What an Acylphosphatase Surface Asks of a Nanobody

The binder covers a patch where a helical stretch lies beside several strands of a small, compact protein. The patch is mixed: greasy side chains sit in the middle, with positive and negative charges scattered around them. The target is an acylphosphatase from Eubacteriales, a member of a family of small enzymes that split acyl phosphates. The structures and outcomes below are likely, but unverified, predictions from a structural model, not measurements.

Target sequence: MPRYRMVVHGRVQGVGFRWTCLQNAKKNGLTGWVRNRADGAVELEAQGPDEAVAAFSAGIRRGNGYSFIDHIEMRSVAEKPSESAFHVLY

The binder is a nanobody, a single antibody domain that reaches its target mainly through three loops, CDR1, CDR2 and CDR3. Both chains are numbered straight along the sequence shown, not by an antibody scheme.

Starting nanobody: QVQLVESGGGLVQAGGSLRLSCAASGFSISSYFMYWYRQAPGKEREWVAAISESGGFKEYADSVKGRFTISRDNAKNTVYLQMNSLKPEDTAVYYCYVLIDGSYWGQGTQVTVSA

Predicted structure:
Amino acid sequence: MPRYRMVVHGRVQGVGFRWTCLQNAKKNGLTGWVRNRADGAVELEAQGPDEAVAAFSAGIRRGNGYSFIDHIEMRSVAEKPSESAFHVLY
Amino acid sequence: QVQLVESGGGLVQAGGSLRLSCAASGFSISSYFMYWYRQAPGKEREWVAAISESGGFKEYADSVKGRFTISRDNAKNTVYLQMNSLKPEDTAVYYCYVLIDGSYWGQGTQVTVSA
């Protein structure tokens, strides 16, 4: 199962963006987590089929009307086979 | 020295095709996601496509999905953008991008699509 680390830069904290990530992950059947970074970015891991991850990424890029994405950094990471949900971490 | 050099741009009629290349040196692209961006005159730079280290994951901006294909040849240390069904609104300078220890951009290649 593919898994990716994503770091989302822009106006993405304090604007409901982590909730948007959670809703998009649920919609696409992804597992993983999302959290705020100290530098103002939001970082996440998303696990699922590549087409589902692409749909998730498209959904968070469309946003919620309050967030603004400048760019997204991505890299592949090791699968977590027993993961069953997508969580907001603090 | 990390360097990205784009080529393959030019003038093409609407409906036509072009293939862009991004030759990388100073690092191995096999370890990194690689990206294409573009910037039209008077507009902000916009993301176009991304490809994973192995090429197994590809993602496209909605405006180019179904018409553009990103690919890579890690043995040649080169990334490609196949652009089909070109439209005048695809006219822009196209940039290759990678994030390593910082952001690295190529100098860009001009694509002009005439009606």

On the target, D50, V53, A54, S57, A58, R61 and R62 are helical, while Y4, F68, D70, H71, I72, E73, M74, R75 and S76 lie in strands. In the starting model, the binder's F33 and Y35 come from CDR1: F33 rests on target Y4, M74 and R75, and Y35 hydrogen-bonds to the backbone of M74. From CDR2, binder E53 hydrogen-bonds to S76, both side chain and backbone, F57 lies against Y4, D50, V53, A54 and M74, and E59 pairs with R61 and hydrogen-bonds to S57. Binder L99, in CDR3, leans on E73. The framework adds W47 against R61 and a salt bridge from D62 to R62. Each round changes the working design, which is the best one so far.

Q: Round 1 makes two mutations in CDR2, S52Q and E53Q. Binder S52 has no steady contact with the target, while E53 holds S76 through its side chain and backbone. What happens when both become glutamine?

A: The pair is predicted to diminish binding strongly, and the working design stays as it was. The model finds no reliable placement for either glutamine. Q53 is still polar but has lost the negative charge of E53, which may matter here, though the two mutations are not separated.

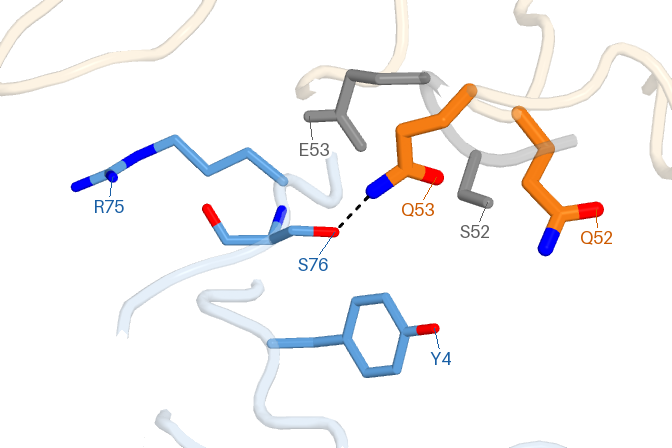
S52Q and E53Q near target residues Y4, R75 and S76, with the old side chains gray, the new ones orange and the target's residues blue. Each close-up shows one of several predicted models, with close polar atoms joined by dashes; only those that persist from model to model count as bonds in the text.

Q: Round 2 combines Y35M in CDR1 with E53L in CDR2. Y35 hydrogen-bonds to the backbone of target M74, and E53 to S76. How does the design fare with two greasy side chains in their place?

A: The predicted effect is strongly negative, so neither mutation is kept. M35 and L53 have no dependable position in the model. Leucine cannot hydrogen-bond to S76 through its side chain, a likely part of the cost, but the share due to Y35M is unknown.

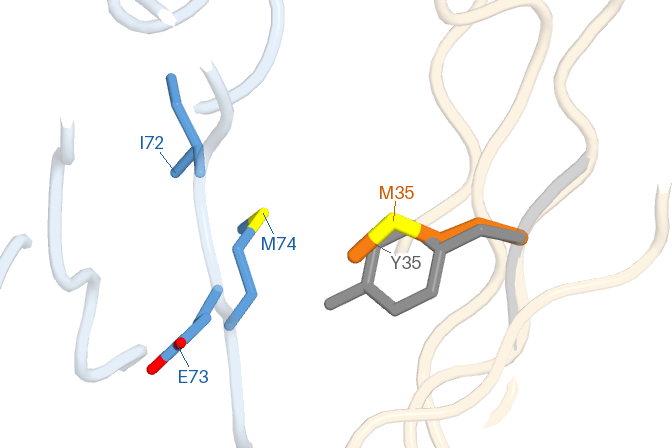
Y35M, laid onto the earlier design's pose, near target residues I72, E73 and M74.

Q: Round 3 makes one mutation, F57W, in CDR2. F57 lies against Y4, D50, V53, A54 and M74 of the target. Does a larger aromatic side chain suit the same spot?

A: Binding is predicted to fall sharply, and F57 stays. The model cannot settle how W57 would meet the target. Tryptophan is greasy, as phenylalanine is, so its extra bulk is the likelier problem.

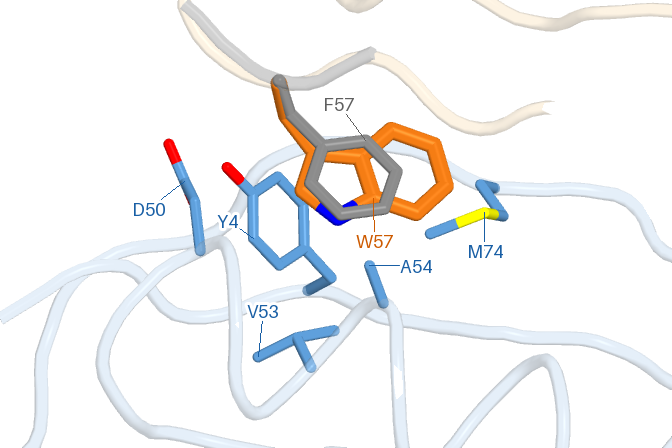
F57W, laid onto the earlier design's pose, near target residues Y4, D50, V53, A54 and M74.

Q: Round 4 pairs Y35F with F57M. The first removes the hydroxyl of Y35, which hydrogen-bonds to the backbone of M74; the second replaces the ring of F57, which touches Y4, D50, V53, A54 and M74, with a flexible chain. What is the result?

A: Strongly negative, by prediction; the working design is unchanged. Neither F35 nor M57 is placed with any certainty. Both new residues are greasy, and the contacts do not show which of them does the harm, or whether it takes both.

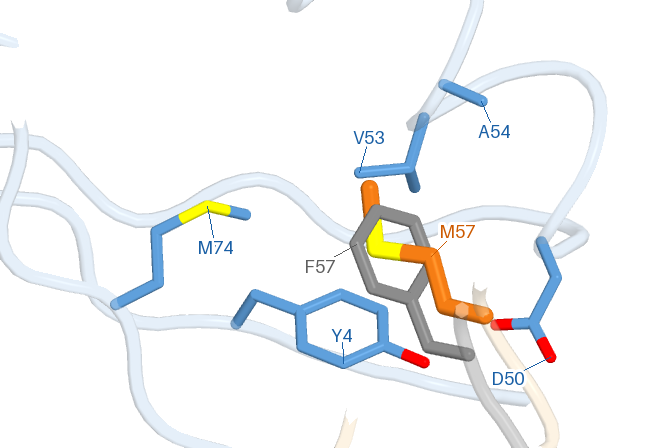
F57M near target residues Y4, D50, V53, A54 and M74.

Q: Round 5 changes two CDR1 residues, F33R and Y35V. F33 rests on Y4, M74 and R75, and Y35 hydrogen-bonds to the backbone of M74. Can a positive charge and a small greasy side chain take over?

A: The mutations are predicted to diminish binding by a large margin and are dropped. The model offers no trustworthy contacts for R33 or V35. An arginine at position 33 would bring its charge close to the target's own positive R75, which probably counts against it, though Y35V may contribute too.

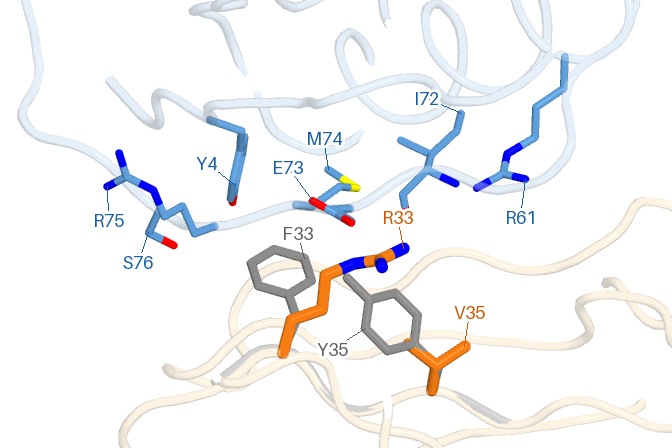
F33R and Y35V, laid onto the earlier design's pose, near target residues Y4, R61, I72, E73, M74, R75 and S76.

Q: Round 6 joins G56S in CDR2 with L99Y in CDR3. G56 only grazes target D50, and L99 leans on E73. What do a small hydroxyl and a larger aromatic side chain do here?

A: The predicted effect is positive, a plain gain, and both mutations carry forward. S56 still only grazes D50, and Y99 still leans on E73. The listed contacts are therefore much the same and do not explain the gain, nor can it be assigned to one mutation.

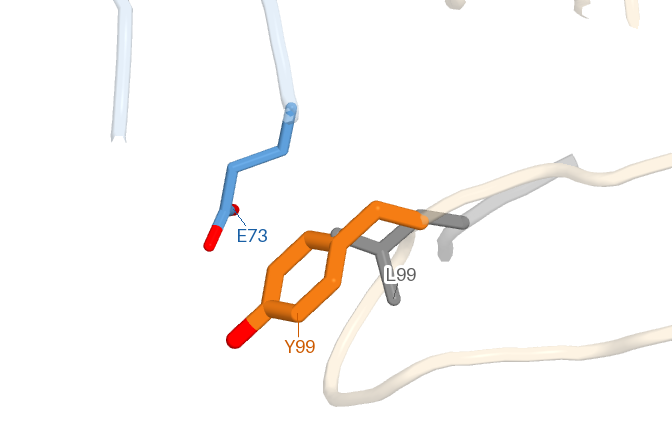
L99Y near target residue E73.

Q: Round 7 returns to CDR1 with F33Y and Y35H, now in the design carrying S56 and Y99. F33 still rests on Y4, M74 and R75, and Y35 still hydrogen-bonds to the backbone of M74. How do these two ring-for-ring swaps do?

A: Binding is predicted to be strongly diminished, and neither is adopted. Y33 and H35 both lack a settled position. Tyrosine adds a polar group to a side chain that was wholly greasy, which may be unwelcome beside M74, but the effect of Y35H cannot be separated out.

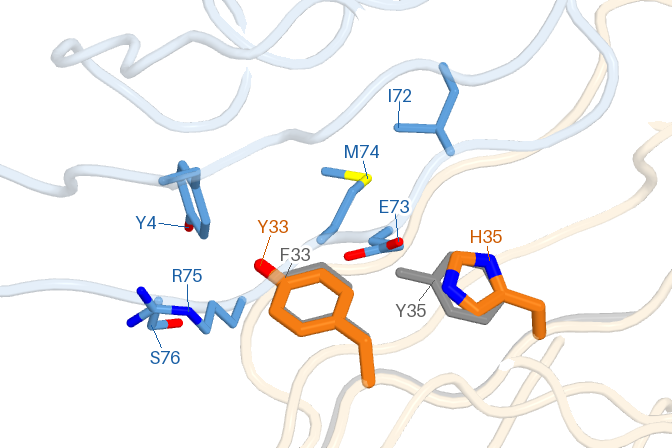
F33Y and Y35H near target residues Y4, I72, E73, M74, R75 and S76.

Q: Round 8 takes F33Q in CDR1 together with S103V in CDR3. F33 rests on Y4, M74 and R75; S103 makes only a slight contact with H71. Is a polar chain at 33 tolerated alongside a greasier residue at 103?

A: The prediction is strongly negative, and the working design stands. Neither Q33 nor V103 can be placed with assurance. Glutamine lacks the greasy ring that F33 lays on the target, a plausible main loss given how little S103 touches.

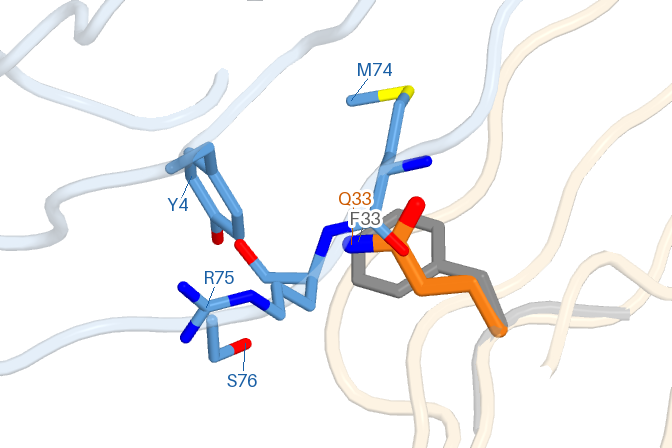
F33Q, laid onto the earlier design's pose, near target residues Y4, M74, R75 and S76.

Q: Round 9 pairs F33D with S103A. The starting contacts are the same: F33 on Y4, M74 and R75, and S103 slightly on H71. Could a negative charge near R75 be of use?

A: The pair is predicted to diminish binding strongly and is set aside. The nanobody also docks differently: D33 now hydrogen-bonds to and rests against target W19, while A103 has no steady contact. Aspartate cannot supply the greasy surface of phenylalanine, which may be why the original placement is lost.

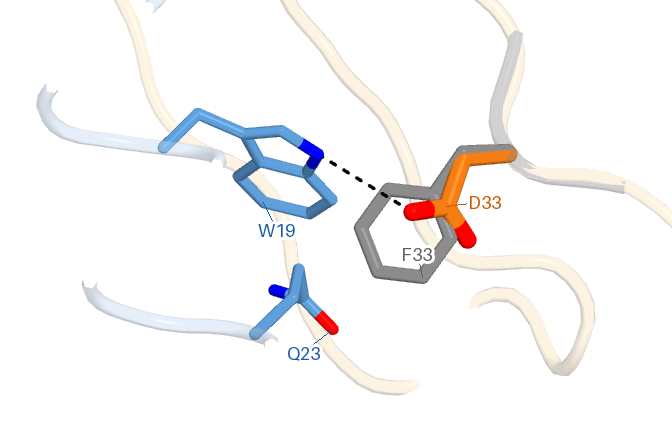
F33D, with the old binder laid onto the new pose, near target residues W19 and Q23.

Q: Round 10 combines Y35I in CDR1 with F57N in CDR2. Y35 hydrogen-bonds to the backbone of M74, and F57 lies against Y4, D50, V53, A54 and M74. What follows from making 35 greasy and 57 polar?

A: A strongly negative effect is predicted, and both original residues remain. The model is unsure where I35 and N57 go. Asparagine is a poor match for greasy neighbors such as V53, A54 and M74, which probably hurts, although Y35I shares the round.

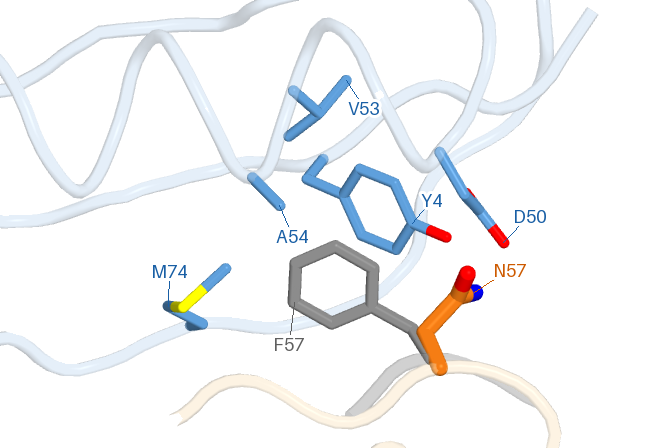
F57N, laid onto the earlier design's pose, near target residues Y4, D50, V53, A54 and M74.

Q: Round 11 is the single mutation E53T in CDR2. E53 hydrogen-bonds to both the side chain and the backbone of S76. Will a shorter, uncharged side chain that can still hydrogen-bond do the job?

A: Binding is predicted to drop greatly, so E53 stays. No credible contacts emerge for T53. With nothing else changed, the loss belongs to this position; threonine's shorter reach and missing charge are the likely reasons.

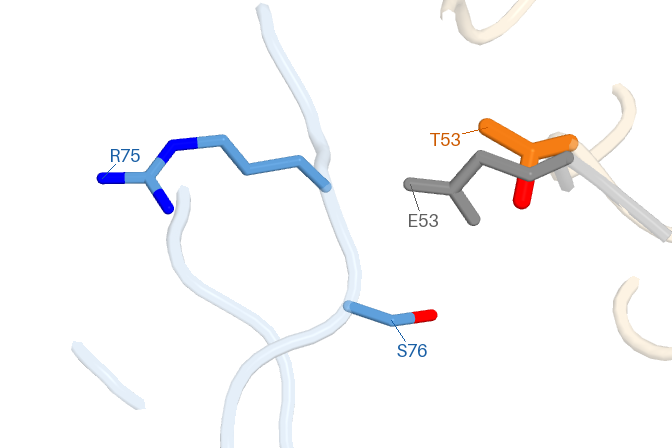
E53T near target residues R75 and S76.

Q: Round 12 tests F33L alone in CDR1. F33 rests on Y4, M74 and R75. Is greasy character enough without the ring?

A: Apparently not: the predicted effect is strongly negative, and F33 is retained. The model gives L33 no firm position. Leucine is greasy but smaller and not aromatic, so the flat ring itself seems to count at this position.

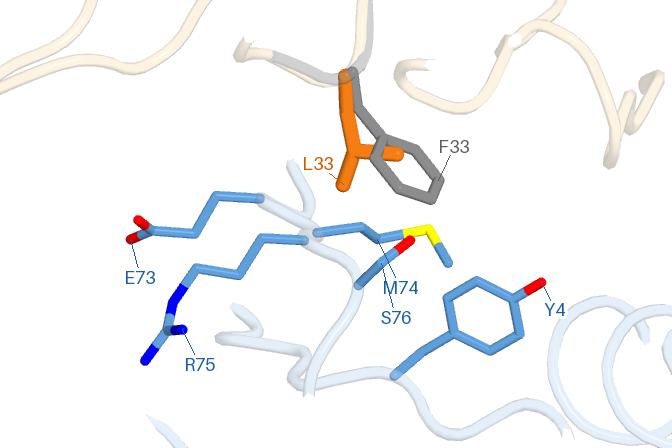
F33L, laid onto the earlier design's pose, near target residues Y4, E73, M74, R75 and S76.

Q: Round 13 pairs F33Y in CDR1 with Y97R in CDR3. F33 rests on Y4, M74 and R75, and Y97 lies against H71. What becomes of the interface?

A: The mutations are predicted to diminish binding, plainly though less severely than in the preceding round, and are not kept. The nanobody moves to another site, where Y33 hydrogen-bonds to H87 and rests on H87 and L89, and R97 hydrogen-bonds to the backbone of Y90. Trading an aromatic ring for a charge at 97 may loosen the hold on H71, but F33Y could equally be involved.

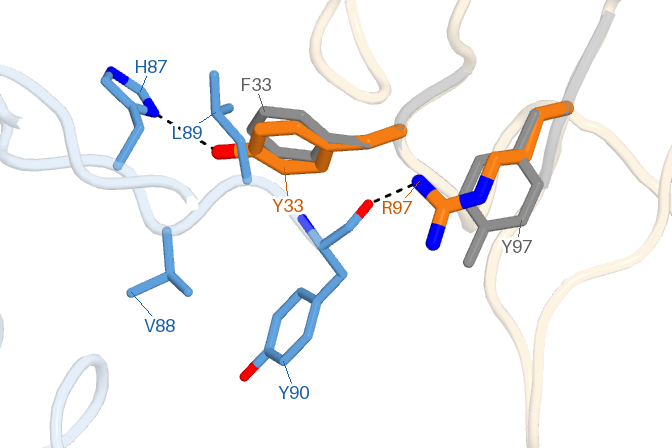
F33Y and Y97R, with the old binder laid onto the new pose, near target residues H87, V88, L89 and Y90.

Q: Round 14 makes E53L on its own, in CDR2. E53 still hydrogen-bonds to the side chain and backbone of S76. What does leucine do there without a second mutation?

A: It is predicted to diminish binding strongly, and the working design does not change. L53 is left without a clear position. A greasy side chain cannot replace the hydrogen bonds to S76, the likeliest reason for the loss.

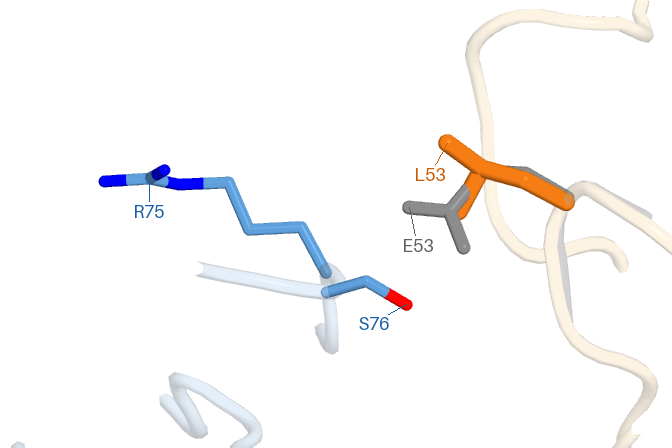
E53L, laid onto the earlier design's pose, near target residues R75 and S76.

Q: Round 15 joins E53S in CDR2 with Y99W in CDR3. E53 hydrogen-bonds to S76, and Y99 leans on E73. How do a shorter polar side chain and a bulkier aromatic one perform together?

A: The predicted effect is negative, and large; both are discarded. S53 and W99 come without reliable contacts. Serine is short and uncharged, which probably costs the grip on S76, while the effect of Y99W alone stays open.

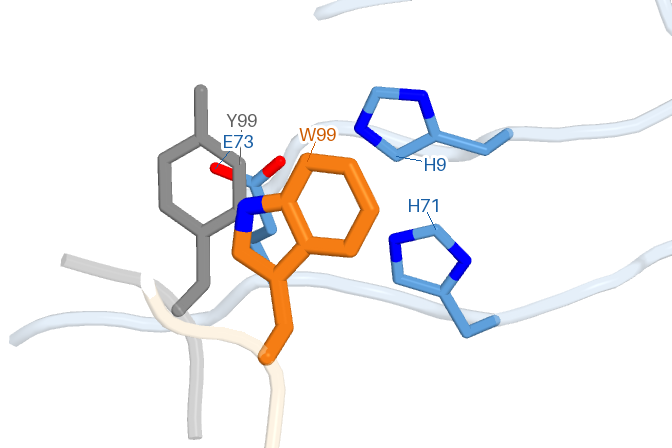
Y99W near target residues H9, H71 and E73.

Q: Round 16 is F57L, a single mutation in CDR2. F57 lies against Y4, D50, V53, A54 and M74. What if the side chain stays greasy but becomes smaller?

A: This one is predicted to boost binding, a plain gain, and L57 joins S56 and Y99 in the working design. L57 keeps Y4, D50 and A54 but no longer touches V53 or M74. Elsewhere, Y35 gains a hydrogen bond to the backbone of I72, S56 gains one to D50, and E59 now touches M74. A smaller side chain may let the surrounding residues settle closer.

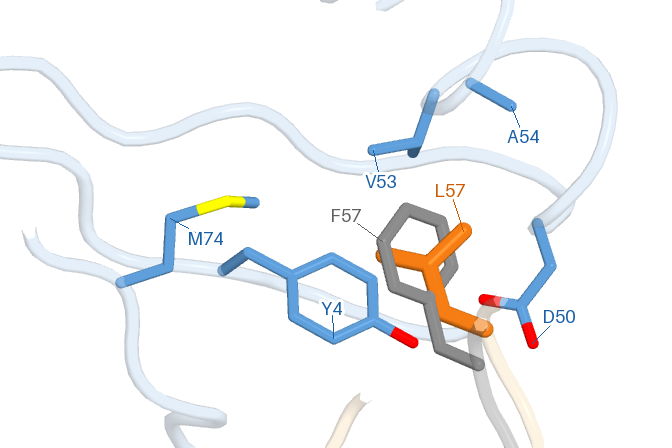
F57L near target residues Y4, D50, V53, A54 and M74.

Q: Round 17 combines F33M in CDR1 with Y99R in CDR3. F33 rests on Y4, M74 and R75, and Y99 leans on E73. Does a positive charge facing E73 help, with a flexible greasy chain at 33?

A: The pair is predicted to diminish binding strongly and goes no further. The model commits to no position for M33 or R99. Methionine has no aromatic ring, a probable weakness at 33; whether R99 helps or harms by itself is not shown.

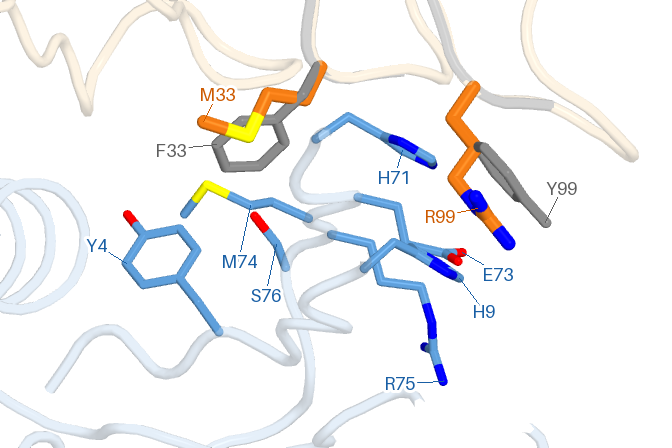
F33M and Y99R, laid onto the earlier design's pose, near target residues Y4, H9, H71, E73, M74, R75 and S76.

Q: Round 18 tests L57K in CDR2. L57 now rests on Y4, D50 and A54. Might a lysine gain from the negative D50 nearby?

A: The prediction says no: the effect is strongly negative, and L57 remains. K57 has no well-defined contacts. Placing a charge where a greasy side chain had been is the likely cost, and the nearness of D50 does not appear to repay it.

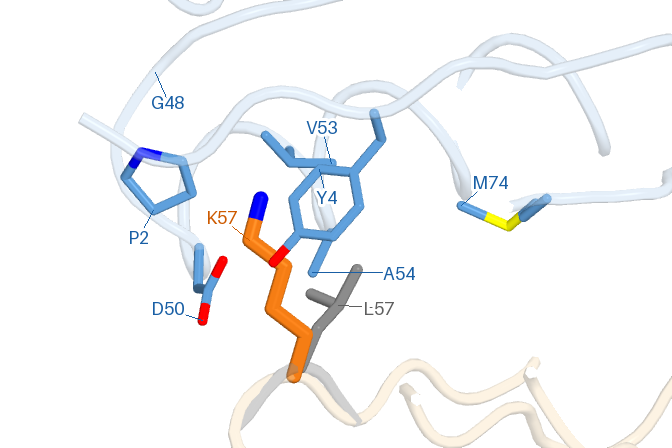
L57K, laid onto the earlier design's pose, near target residues P2, Y4, G48, D50, V53, A54 and M74.

Q: Round 19 is Y35F alone, in CDR1. Y35 now hydrogen-bonds to the backbone of both I72 and M74. What does losing just the hydroxyl do?

A: Its predicted effect is neutral, about level with the working design, which keeps Y35. F35 rests on M74 instead of hydrogen-bonding. Binder Y37 gains a contact with H71, while E59 loses its contact with M74. The new greasy contacts may offset the lost hydrogen bonds.

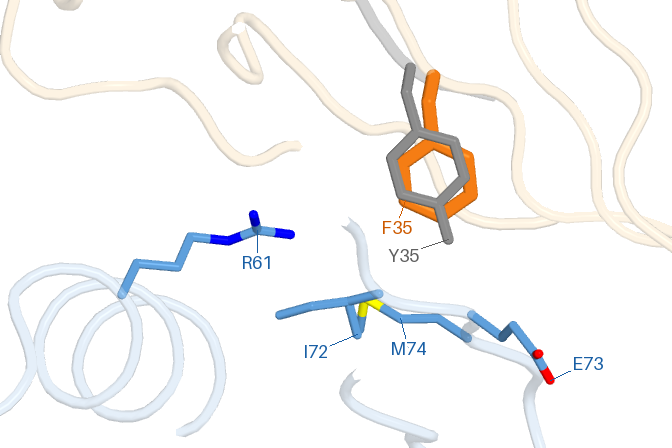
Y35F near target residues R61, I72, E73 and M74.

The best design is therefore the one reached in round 16, which differs from the start by G56S, F57L and L99Y. Its predicted gain over the start is large, and the model is confident of its interface.

Final nanobody: QVQLVESGGGLVQAGGSLRLSCAASGFSISSYFMYWYRQAPGKEREWVAAISESGSLKEYADSVKGRFTISRDNAKNTVYLQMNSLKPEDTAVYYCYVYIDGSYWGQGTQVTVSA

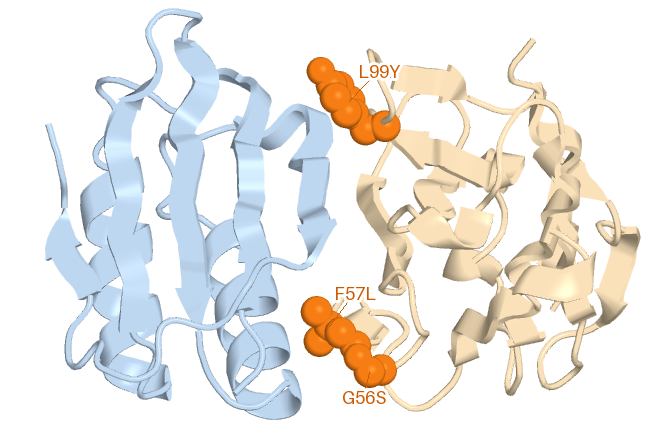
The whole final complex, with the target pale blue, the binder pale orange and the side chains that differ from the start as orange spheres.

What does this target want from a binder? The predictions favor a greasy, aromatic side chain at binder position 33, against Y4, M74 and R75. Leucine fails there alone, and tyrosine, methionine, glutamine, arginine and aspartate all fail in company with other mutations. At position 53 they favor glutamate, hydrogen-bonded to S76: threonine and leucine each fail alone, and glutamine and serine fail in pairs. Position 57 calls for a greasy side chain of moderate size beside Y4, D50 and A54. Leucine is predicted to beat phenylalanine, while bulky tryptophan and charged lysine are best avoided; asparagine and methionine were seen only in losing pairs.

Position 35 is more forgiving than it first looks. In the final design tyrosine and phenylalanine are predicted to do about equally well, so the hydrogen bonds to I72 and M74 seem replaceable. Methionine, valine, histidine and isoleucine appeared only in losing pairs, so their own effects are unclear. Serine at 56 and tyrosine at 99 are favored as a pair, with the credit unshared; in the final model they meet D50 and E73.

Around this core, the final model matches charges: binder R45 with target D70, and binder D62 with R62. E59 hydrogen-bonds to S57, W47 covers R61, and Y97 lies on H71. Of these five, only Y97 was changed, and only alongside F33Y, so keeping them is a cautious choice rather than a tested rule. Overall, the predictions favor an aromatic ring at 33, a negative charge at 53 and a modest greasy side chain at 57, and they warn against adding bulk or charge at 57.